User: The target is a GFA family protein from a Sphingomonadales bacterium.

Target sequence: MTVTKGRCQCRAIEYEFEGKPKWVMHCHCEDCRRAVSSAVATYIGVDIGQFRYLKGEPSIYESSPGVKRYFCATCGSPMAYAGARWPREVHLFHGTLEQPSRWPPTGHAYIAERVGWFDVHDDLPRFEKTARQRCAADEKGTARLSGC

Starting nanobody, numbered sequentially along the chain: QVQLVESGGGLVQAGGSLRLSCAASGRTLSITAMGWFRQAPGKEREFVAAIIVATRDTYYADSVKGRFTISRDNAKNTVYLQMNSLKPEDTAVYYCAAAEGSIDDVADPEEYNYWGQGTQVTVSS

Modelled complex:
Amino acid sequence: MTVTKGRCQCRAIEYEFEGKPKWVMHCHCEDCRRAVSSAVATYIGVDIGQFRYLKGEPSIYESSPGVKRYFCATCGSPMAYAGARWPREVHLFHGTLEQPSRWPPTGHAYIAERVGWFDVHDDLPRFEKTARQRCAADEKGTARLSGC
Amino acid sequence: QVQLVESGGGLVQAGGSLRLSCAASGRTLSITAMGWFRQAPGKEREFVAAIIVATRDTYYADSVKGRFTISRDNAKNTVYLQMNSLKPEDTAVYYCAAAEGSIDDVADPEEYNYWGQGTQVTVSS
């Protein structure tokens, strides 16, 4: 069983996930760029059952209903994202990995929002929005996670 | 391998408040979700609330939404249930539960691997 580890800059928060991530993507959307203060945010999506905090726990900024953004309150490192549209997933920022070469991205999301001077030279697929299926926007109050 | 101990139950008048605690010990790093269920005499065990450890997303039964709040202190491996505006219908034994691994339906007691012994909550009219 492969174990992947990550952390914030100050090591107040350490995490791991077991097995293969569900996906790895560059996201060019404005909200994601603001979340990491960079031209692109690269994410690793894992199932909540794969993931655990080994040390500490991030603070949460709820940027809109159903959207949580996780960060280290000690050093400021952005750690993760979770959205109600993906209730079984936590989306880790790739830059928090101890071994970043392990899980390269496989595509680009929200390509129309890309900063014009930032162009990654690769042959990976480019998508207008997310490449991932998401829950219907009108599912409410359900305890069932499997429909997503 | 995971032990759950509830506390905070008791007798309270209708309209009052109580806070339940559930301390987890043992191999707690494997816990994916924690929740509260309740069982009144002569009734089936009923989902009350759950929290996902990784995201702190919360889920509530319709009968308690707006009145009850689940929260978790990760450093203490403790989950809490704040129960406000209590009604006689809330009278039950409240059980803390914890799930390992993948979870599809947080309201399904079959998803949970570990259970506490329960704490009695009695709401007088």

Expert: All the structures and binding outcomes here are computer predictions, not measurements.

User: What does I to R at position 52 of the nanobody do?

Expert: It is predicted to bind far worse. The original CDR2 isoleucine rests against the target's I48, whereas with arginine no reliable binding arrangement emerges. A long, charged side chain probably suits this hydrophobic spot badly. The starting design remains the baseline.

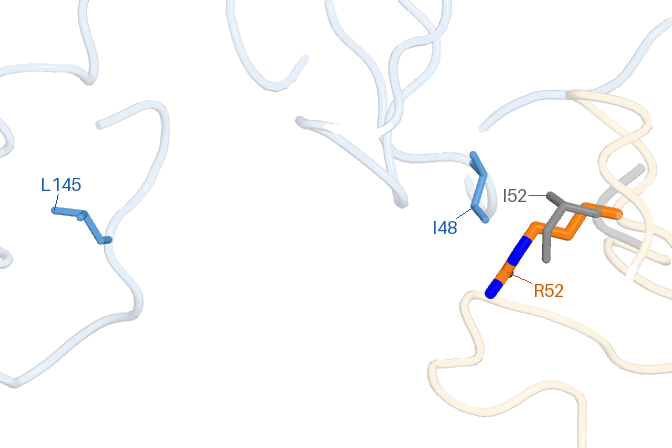
I to R at position 52 near the target's I48 and L145, with the old side chain gray, the new one orange and target residues blue. Dashes in these pictures mark polar contacts in a single prediction; some don't hold up in repeat predictions, and the text doesn't count them.

User: And D to Y at position 105, in CDR3?

Expert: This variant is a poorer predicted binder and is dropped. Aspartate forms a salt bridge with the target's R144, while tyrosine only lies against it. The nanobody's framework residue N74 also loses its hydrogen bond to the backbone of target G56. An aromatic ring seems a poor substitute for a small acid here.

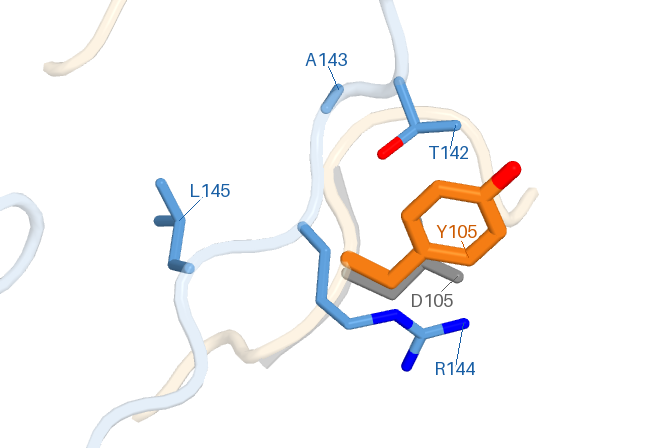
D to Y at position 105, with target residues T142 through L145.

User: What about S to R at position 30?

Expert: The calculation favors it, and it becomes the baseline. This CDR1 serine has no lasting contact with the target, but arginine reaches the target's E18 and forms a salt bridge. It also comes near the target's positively charged R52, though the new pairing apparently outweighs any repulsion.

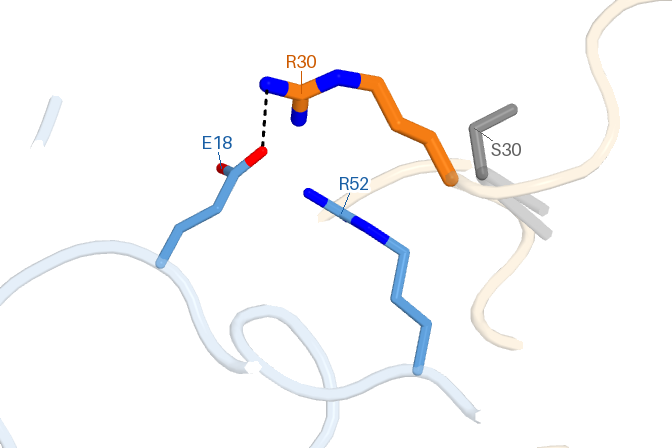
S to R at position 30, with the target's E18 and R52.

User: How does D to N at position 57 fare?

Expert: Predicted binding is essentially unchanged, so the baseline keeps aspartate. In CDR2, a salt bridge to the target's K68 becomes a hydrogen bond to the same lysine. A neutral polar partner appears to serve about as well as a charged one.

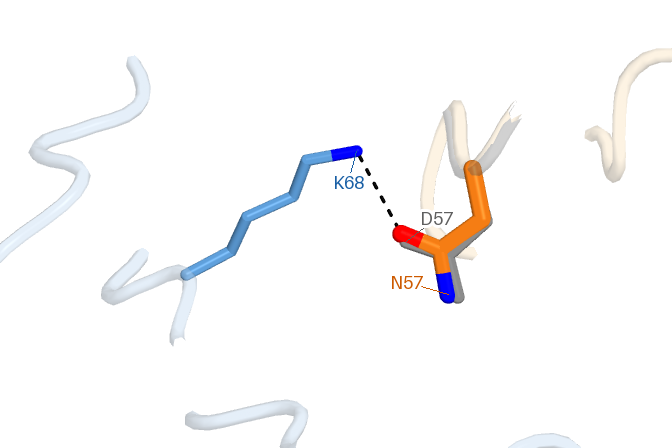
D to N at position 57, with the target's K68.

User: What happens with A to L at position 54?

Expert: That is predicted to diminish binding sharply, and alanine stays. Its methyl group in CDR2 nestles against the target's I48 and F51, and with leucine the complex cannot be placed with confidence. Both residues are hydrophobic, so lack of room is the likely problem.

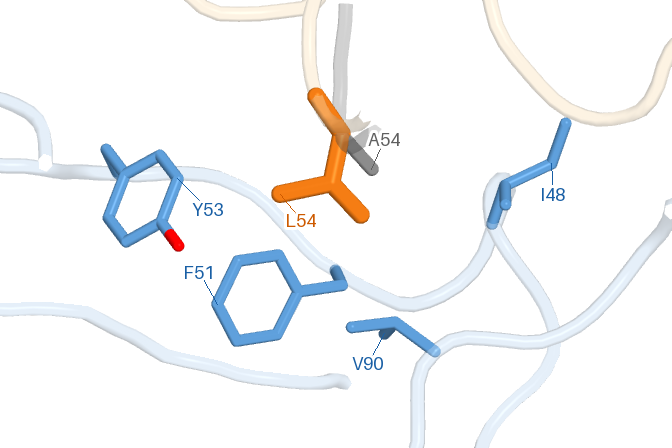
A to L at position 54, with the target's I48, F51, Y53 and V90.

User: Suppose D to T at position 57 is combined with D to L at position 104?

Expert: The pair is strongly disfavored by the calculation and is discarded. Threonine only grazes the target's K68, giving up the salt bridge. In CDR3, leucine keeps the backbone hydrogen bond with target L145 but replaces a salt bridge to target R88 with simple packing. The nanobody's L29 also leaves target L54, and its I103 loses a backbone hydrogen bond to R88. Neither mutation can be singled out as the cause.

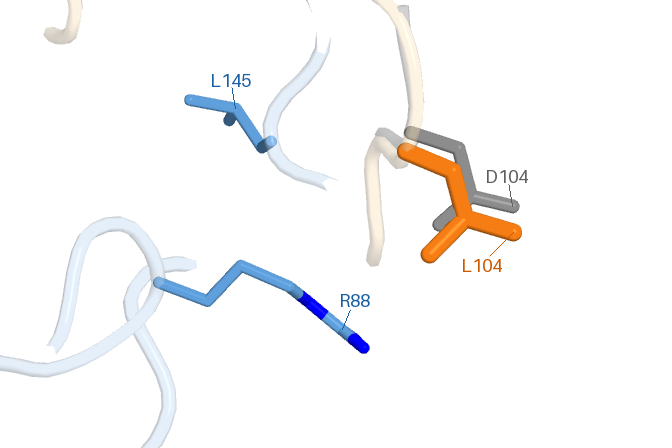
D to L at position 104, with the target's R88 and L145.

User: What does L to D at position 29 give?

Expert: A poorer predicted binder, so leucine is retained. In CDR1 it lies against the target's R52 and L54. Aspartate still touches R52 and hydrogen-bonds to it through the backbone, but loses L54. In CDR3, D105 gains a salt bridge to target R144 while S102 loses a hydrogen bond to target R88. The hydrophobic contact plausibly matters more than placing an acid beside R52.

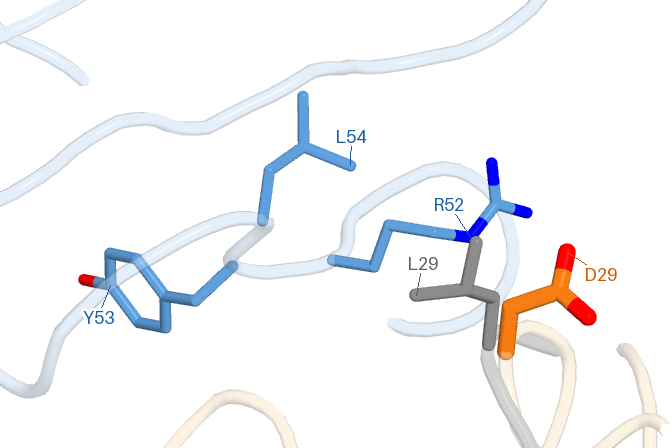
L to D at position 29, with the target's R52, Y53 and L54.

User: And A to R at position 54?

Expert: It is predicted to bind much worse and is set aside. Alanine's fit against the target's I48 and F51 gives way to no dependable docking at all. Since both a larger hydrophobic residue and a larger charged one have this effect, size looks like the constraint.

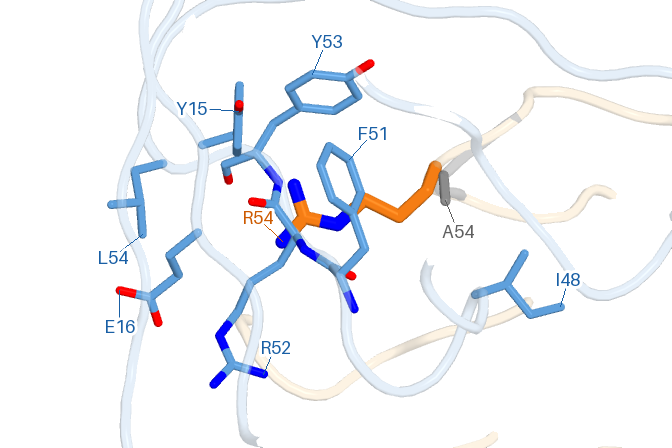
A to R at position 54, laid onto the earlier design's pose, with target residues including I48 and F51.

User: How about G to W at position 101?

Expert: The calculation disfavors it, leaving the baseline unchanged. This CDR3 glycine just brushes the target's G49, and tryptophan finds no stable partner. The contacts say little about why, though the loop may need glycine's flexibility.

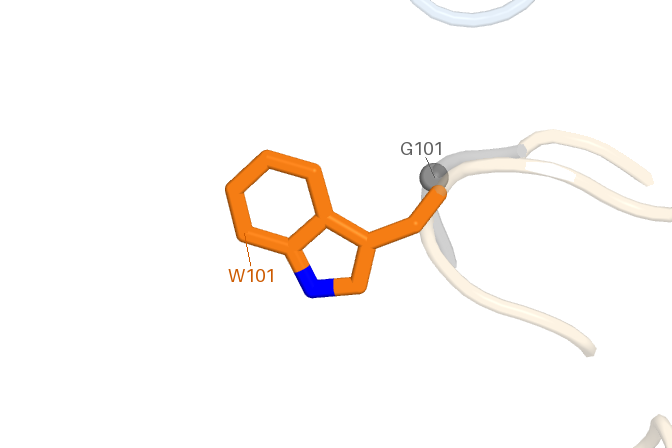
G to W at position 101, with no target residue close enough to be drawn.

User: What about D to N at position 57 together with I to P at position 103?

Expert: This variant is a better predicted binder, and both mutations enter the baseline. N57 again trades the salt bridge to target K68 for a hydrogen bond, and P103 keeps isoleucine's backbone hydrogen bond to target R88. Nearby in CDR3, S102 gains a hydrogen bond to target D47 and a backbone one to R88, while D105 settles against target R144. The asparagine alone makes no clear difference, which points to proline, perhaps because it stiffens the loop in a useful shape.

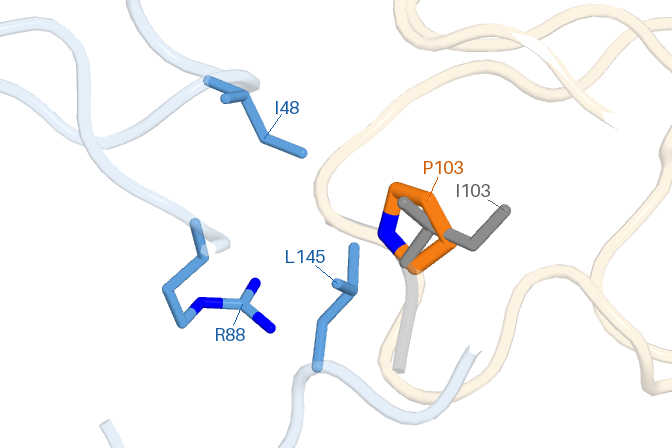
I to P at position 103, with the target's I48, R88 and L145.

User: And S to T at position 102 with P to F at position 103?

Expert: Together they are predicted to diminish binding greatly, and neither is kept. Threonine loses serine's hydrogen bonds to the target's D47 and R88, although F103 preserves the backbone bond to R88. The nanobody's R56 gains a backbone hydrogen bond to target K68, but its Y59 leaves target L145, and its N74 and V106 lose hydrogen bonds to target G56 and A143, respectively. CDR3 may be shifting, through either mutation or both.

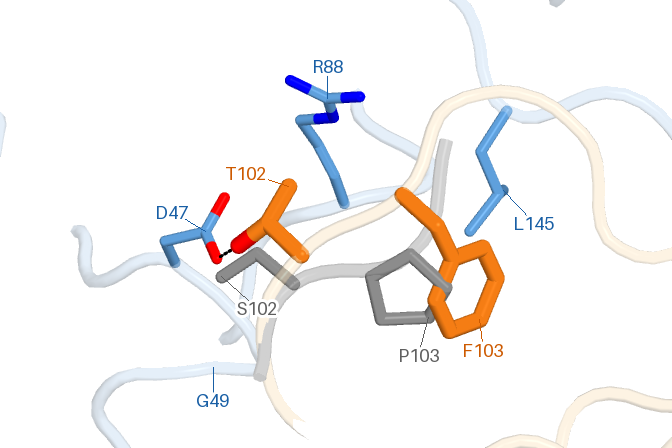
S to T at position 102 and P to F at position 103, with the target's D47, G49, R88 and L145.

User: What does V to P at position 106 do?

Expert: It makes a far poorer predicted binder, so valine stays. This CDR3 valine touches the target's A143 and shares a backbone hydrogen bond with it, while proline holds no lasting contact. Proline lacks an amide hydrogen and restricts the backbone, either of which could break that pairing. The nanobody's Y59 also parts from target A143 and L145, and its N74 loses the bond to target G56.

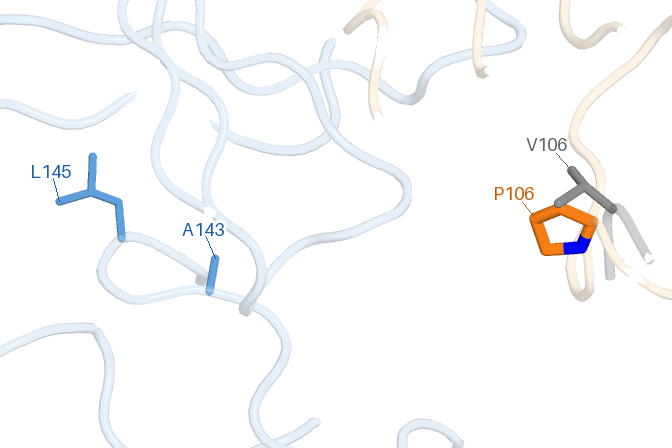
V to P at position 106, with the target's A143 and L145.

User: How does D to R at position 104 come out?

Expert: It is predicted to boost binding and joins the baseline. Aspartate has a salt bridge to the target's R88 and backbone hydrogen bonds with target L145 and S146. Arginine keeps the L145 bond, gives up S146 and lies against R88 despite their like charges. The nanobody's P103 and N74 also lose hydrogen bonds, to target R88 and G56, respectively. Arginines can stack on each other, but these contacts do not really explain the gain.

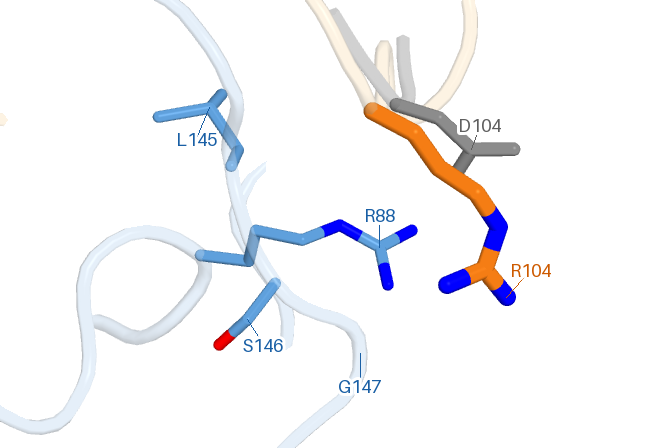
D to R at position 104, with the target's R88, L145, S146 and G147.

User: And V to L at position 106?

Expert: The calculation has no clear preference, so the baseline keeps valine. Leucine makes the same backbone hydrogen bond with the target's A143 and the same contacts with A143 and L145, while the nanobody's T32 gains contact with target I48. A slightly larger aliphatic residue seems acceptable when the backbone pairing survives.

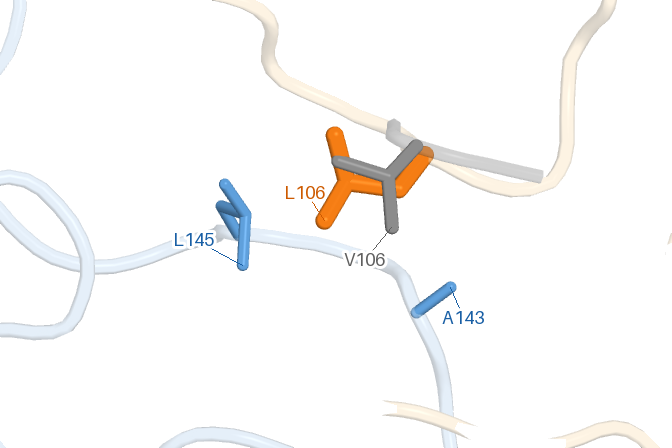
V to L at position 106, with the target's A143 and L145.

User: What about R to H at position 56?

Expert: That variant is predicted to bind worse and is not carried forward. The CDR2 arginine lies along the target's E57 and I60, forms a salt bridge with E57 and hydrogen-bonds to the backbone of target P58. Histidine keeps I60, hydrogen-bonds to E57 and adds a backbone bond to target K68, while the nanobody's N74 also bonds to E57. These apparently cannot replace arginine's charge and reach.

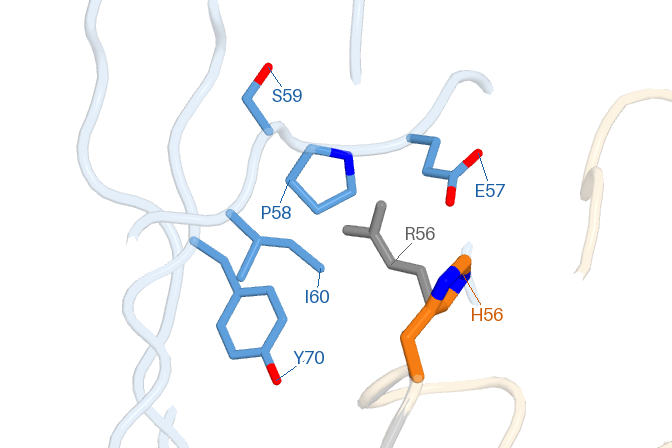
R to H at position 56, with target residues E57 through I60 and Y70.

User: What happens with Y to N at position 59?

Expert: It is disfavored by the calculation, and tyrosine remains. The CDR2 ring rests on the target's A143 and L145, whereas asparagine makes no sustained contact. The nanobody's F47, R104 and D105 also lose interactions with target A143, L145 and R144, respectively. This suggests that the ring helps hold that whole target segment against the nanobody.

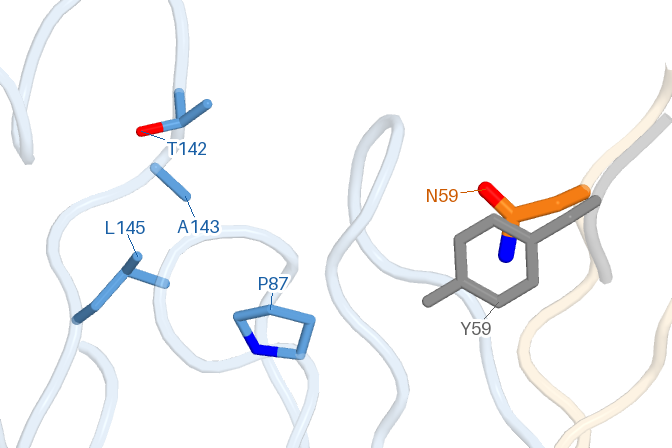
Y to N at position 59, with the target's P87, T142, A143 and L145.

User: And T to M at position 32?

Expert: Methionine is predicted to diminish binding substantially and is not adopted. The CDR1 threonine only skims the target's I48 and G49. Methionine presses against G49, and the nanobody's P103 regains its backbone hydrogen bond to target R88. Those added contacts do not account for the drop, though a long side chain may crowd this helical turn of the target.

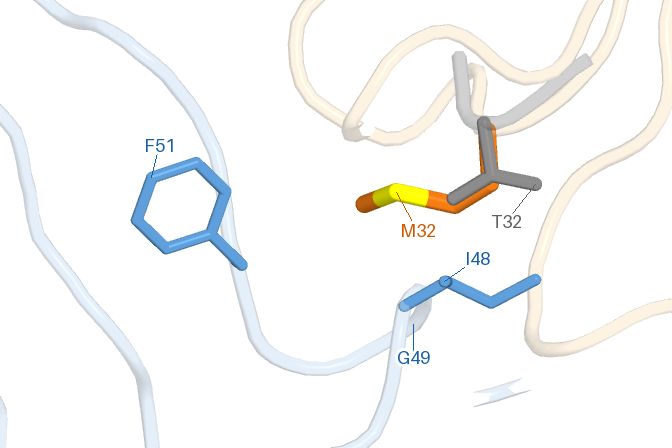
T to M at position 32, with the target's I48, G49 and F51.

User: What does T to L at position 55 do?

Expert: It yields a better predicted binder, which becomes the baseline. The CDR2 threonine touches the target's A82 and hydrogen-bonds through its backbone to target Y70. Leucine keeps that bond and exchanges A82 for contacts with the target's I48, E89 and V90. The nanobody's R56 also gains a backbone hydrogen bond to target K68. The larger nonpolar side chain probably fills this partly hydrophobic site more fully.

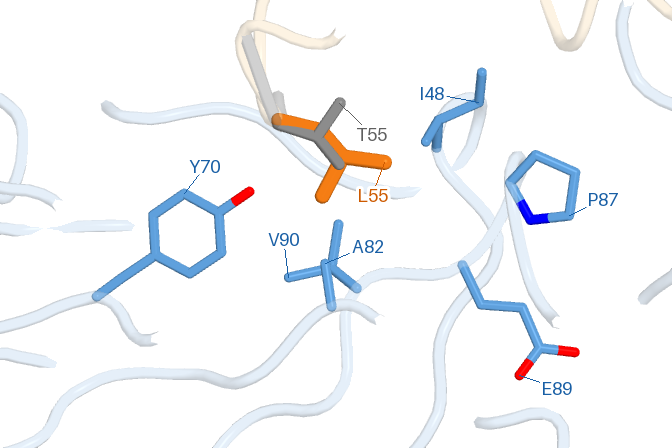
T to L at position 55, with target residues including I48, Y70, A82, E89 and V90.

User: Which design comes out best overall?

Expert: The current baseline, which is predicted to bind far better than the start and has a confidently modelled interface. It carries S to R at position 30, T to L at position 55, D to N at position 57, I to P at position 103 and D to R at position 104.

Final sequence: QVQLVESGGGLVQAGGSLRLSCAASGRTLRITAMGWFRQAPGKEREFVAAIIVALRNTYYADSVKGRFTISRDNAKNTVYLQMNSLKPEDTAVYYCAAAEGSPRDVADPEEYNYWGQGTQVTVSS

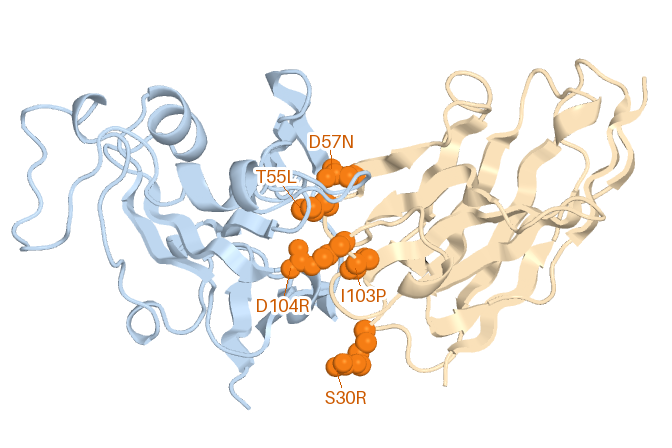
The whole final complex, with the target pale blue, the nanobody pale orange and the side chains that differ from the start as orange spheres.

User: What does this target want from a binder?

Expert: The predictions favor closely fitted hydrophobic residues around the target's I48, F51 and V90: isoleucine at nanobody position 52, a small alanine at 54 and leucine at 55. Around these, they favor leucine at 29, arginines at 30 and 56 to pair with the target's E18 and E57, and aspartate or asparagine at 57 for target K68.

Near the target's R88 and its A143 to L145 segment, the preferred nanobody has tyrosine at 59 and a CDR3 with glycine at 101, a hydrogen-bonding serine at 102, proline at 103, arginine at 104, aspartate at 105 and valine or leucine at 106. Position 104 shows that charge matching alone is an unreliable guide.

The calculation most strongly disfavors arginine at 52, bulk at 32 or 54, and proline at 106. It also argues against large aromatics at 101 or 105, and against replacing the nanobody's L29, R56 or Y59 with shorter or more polar residues.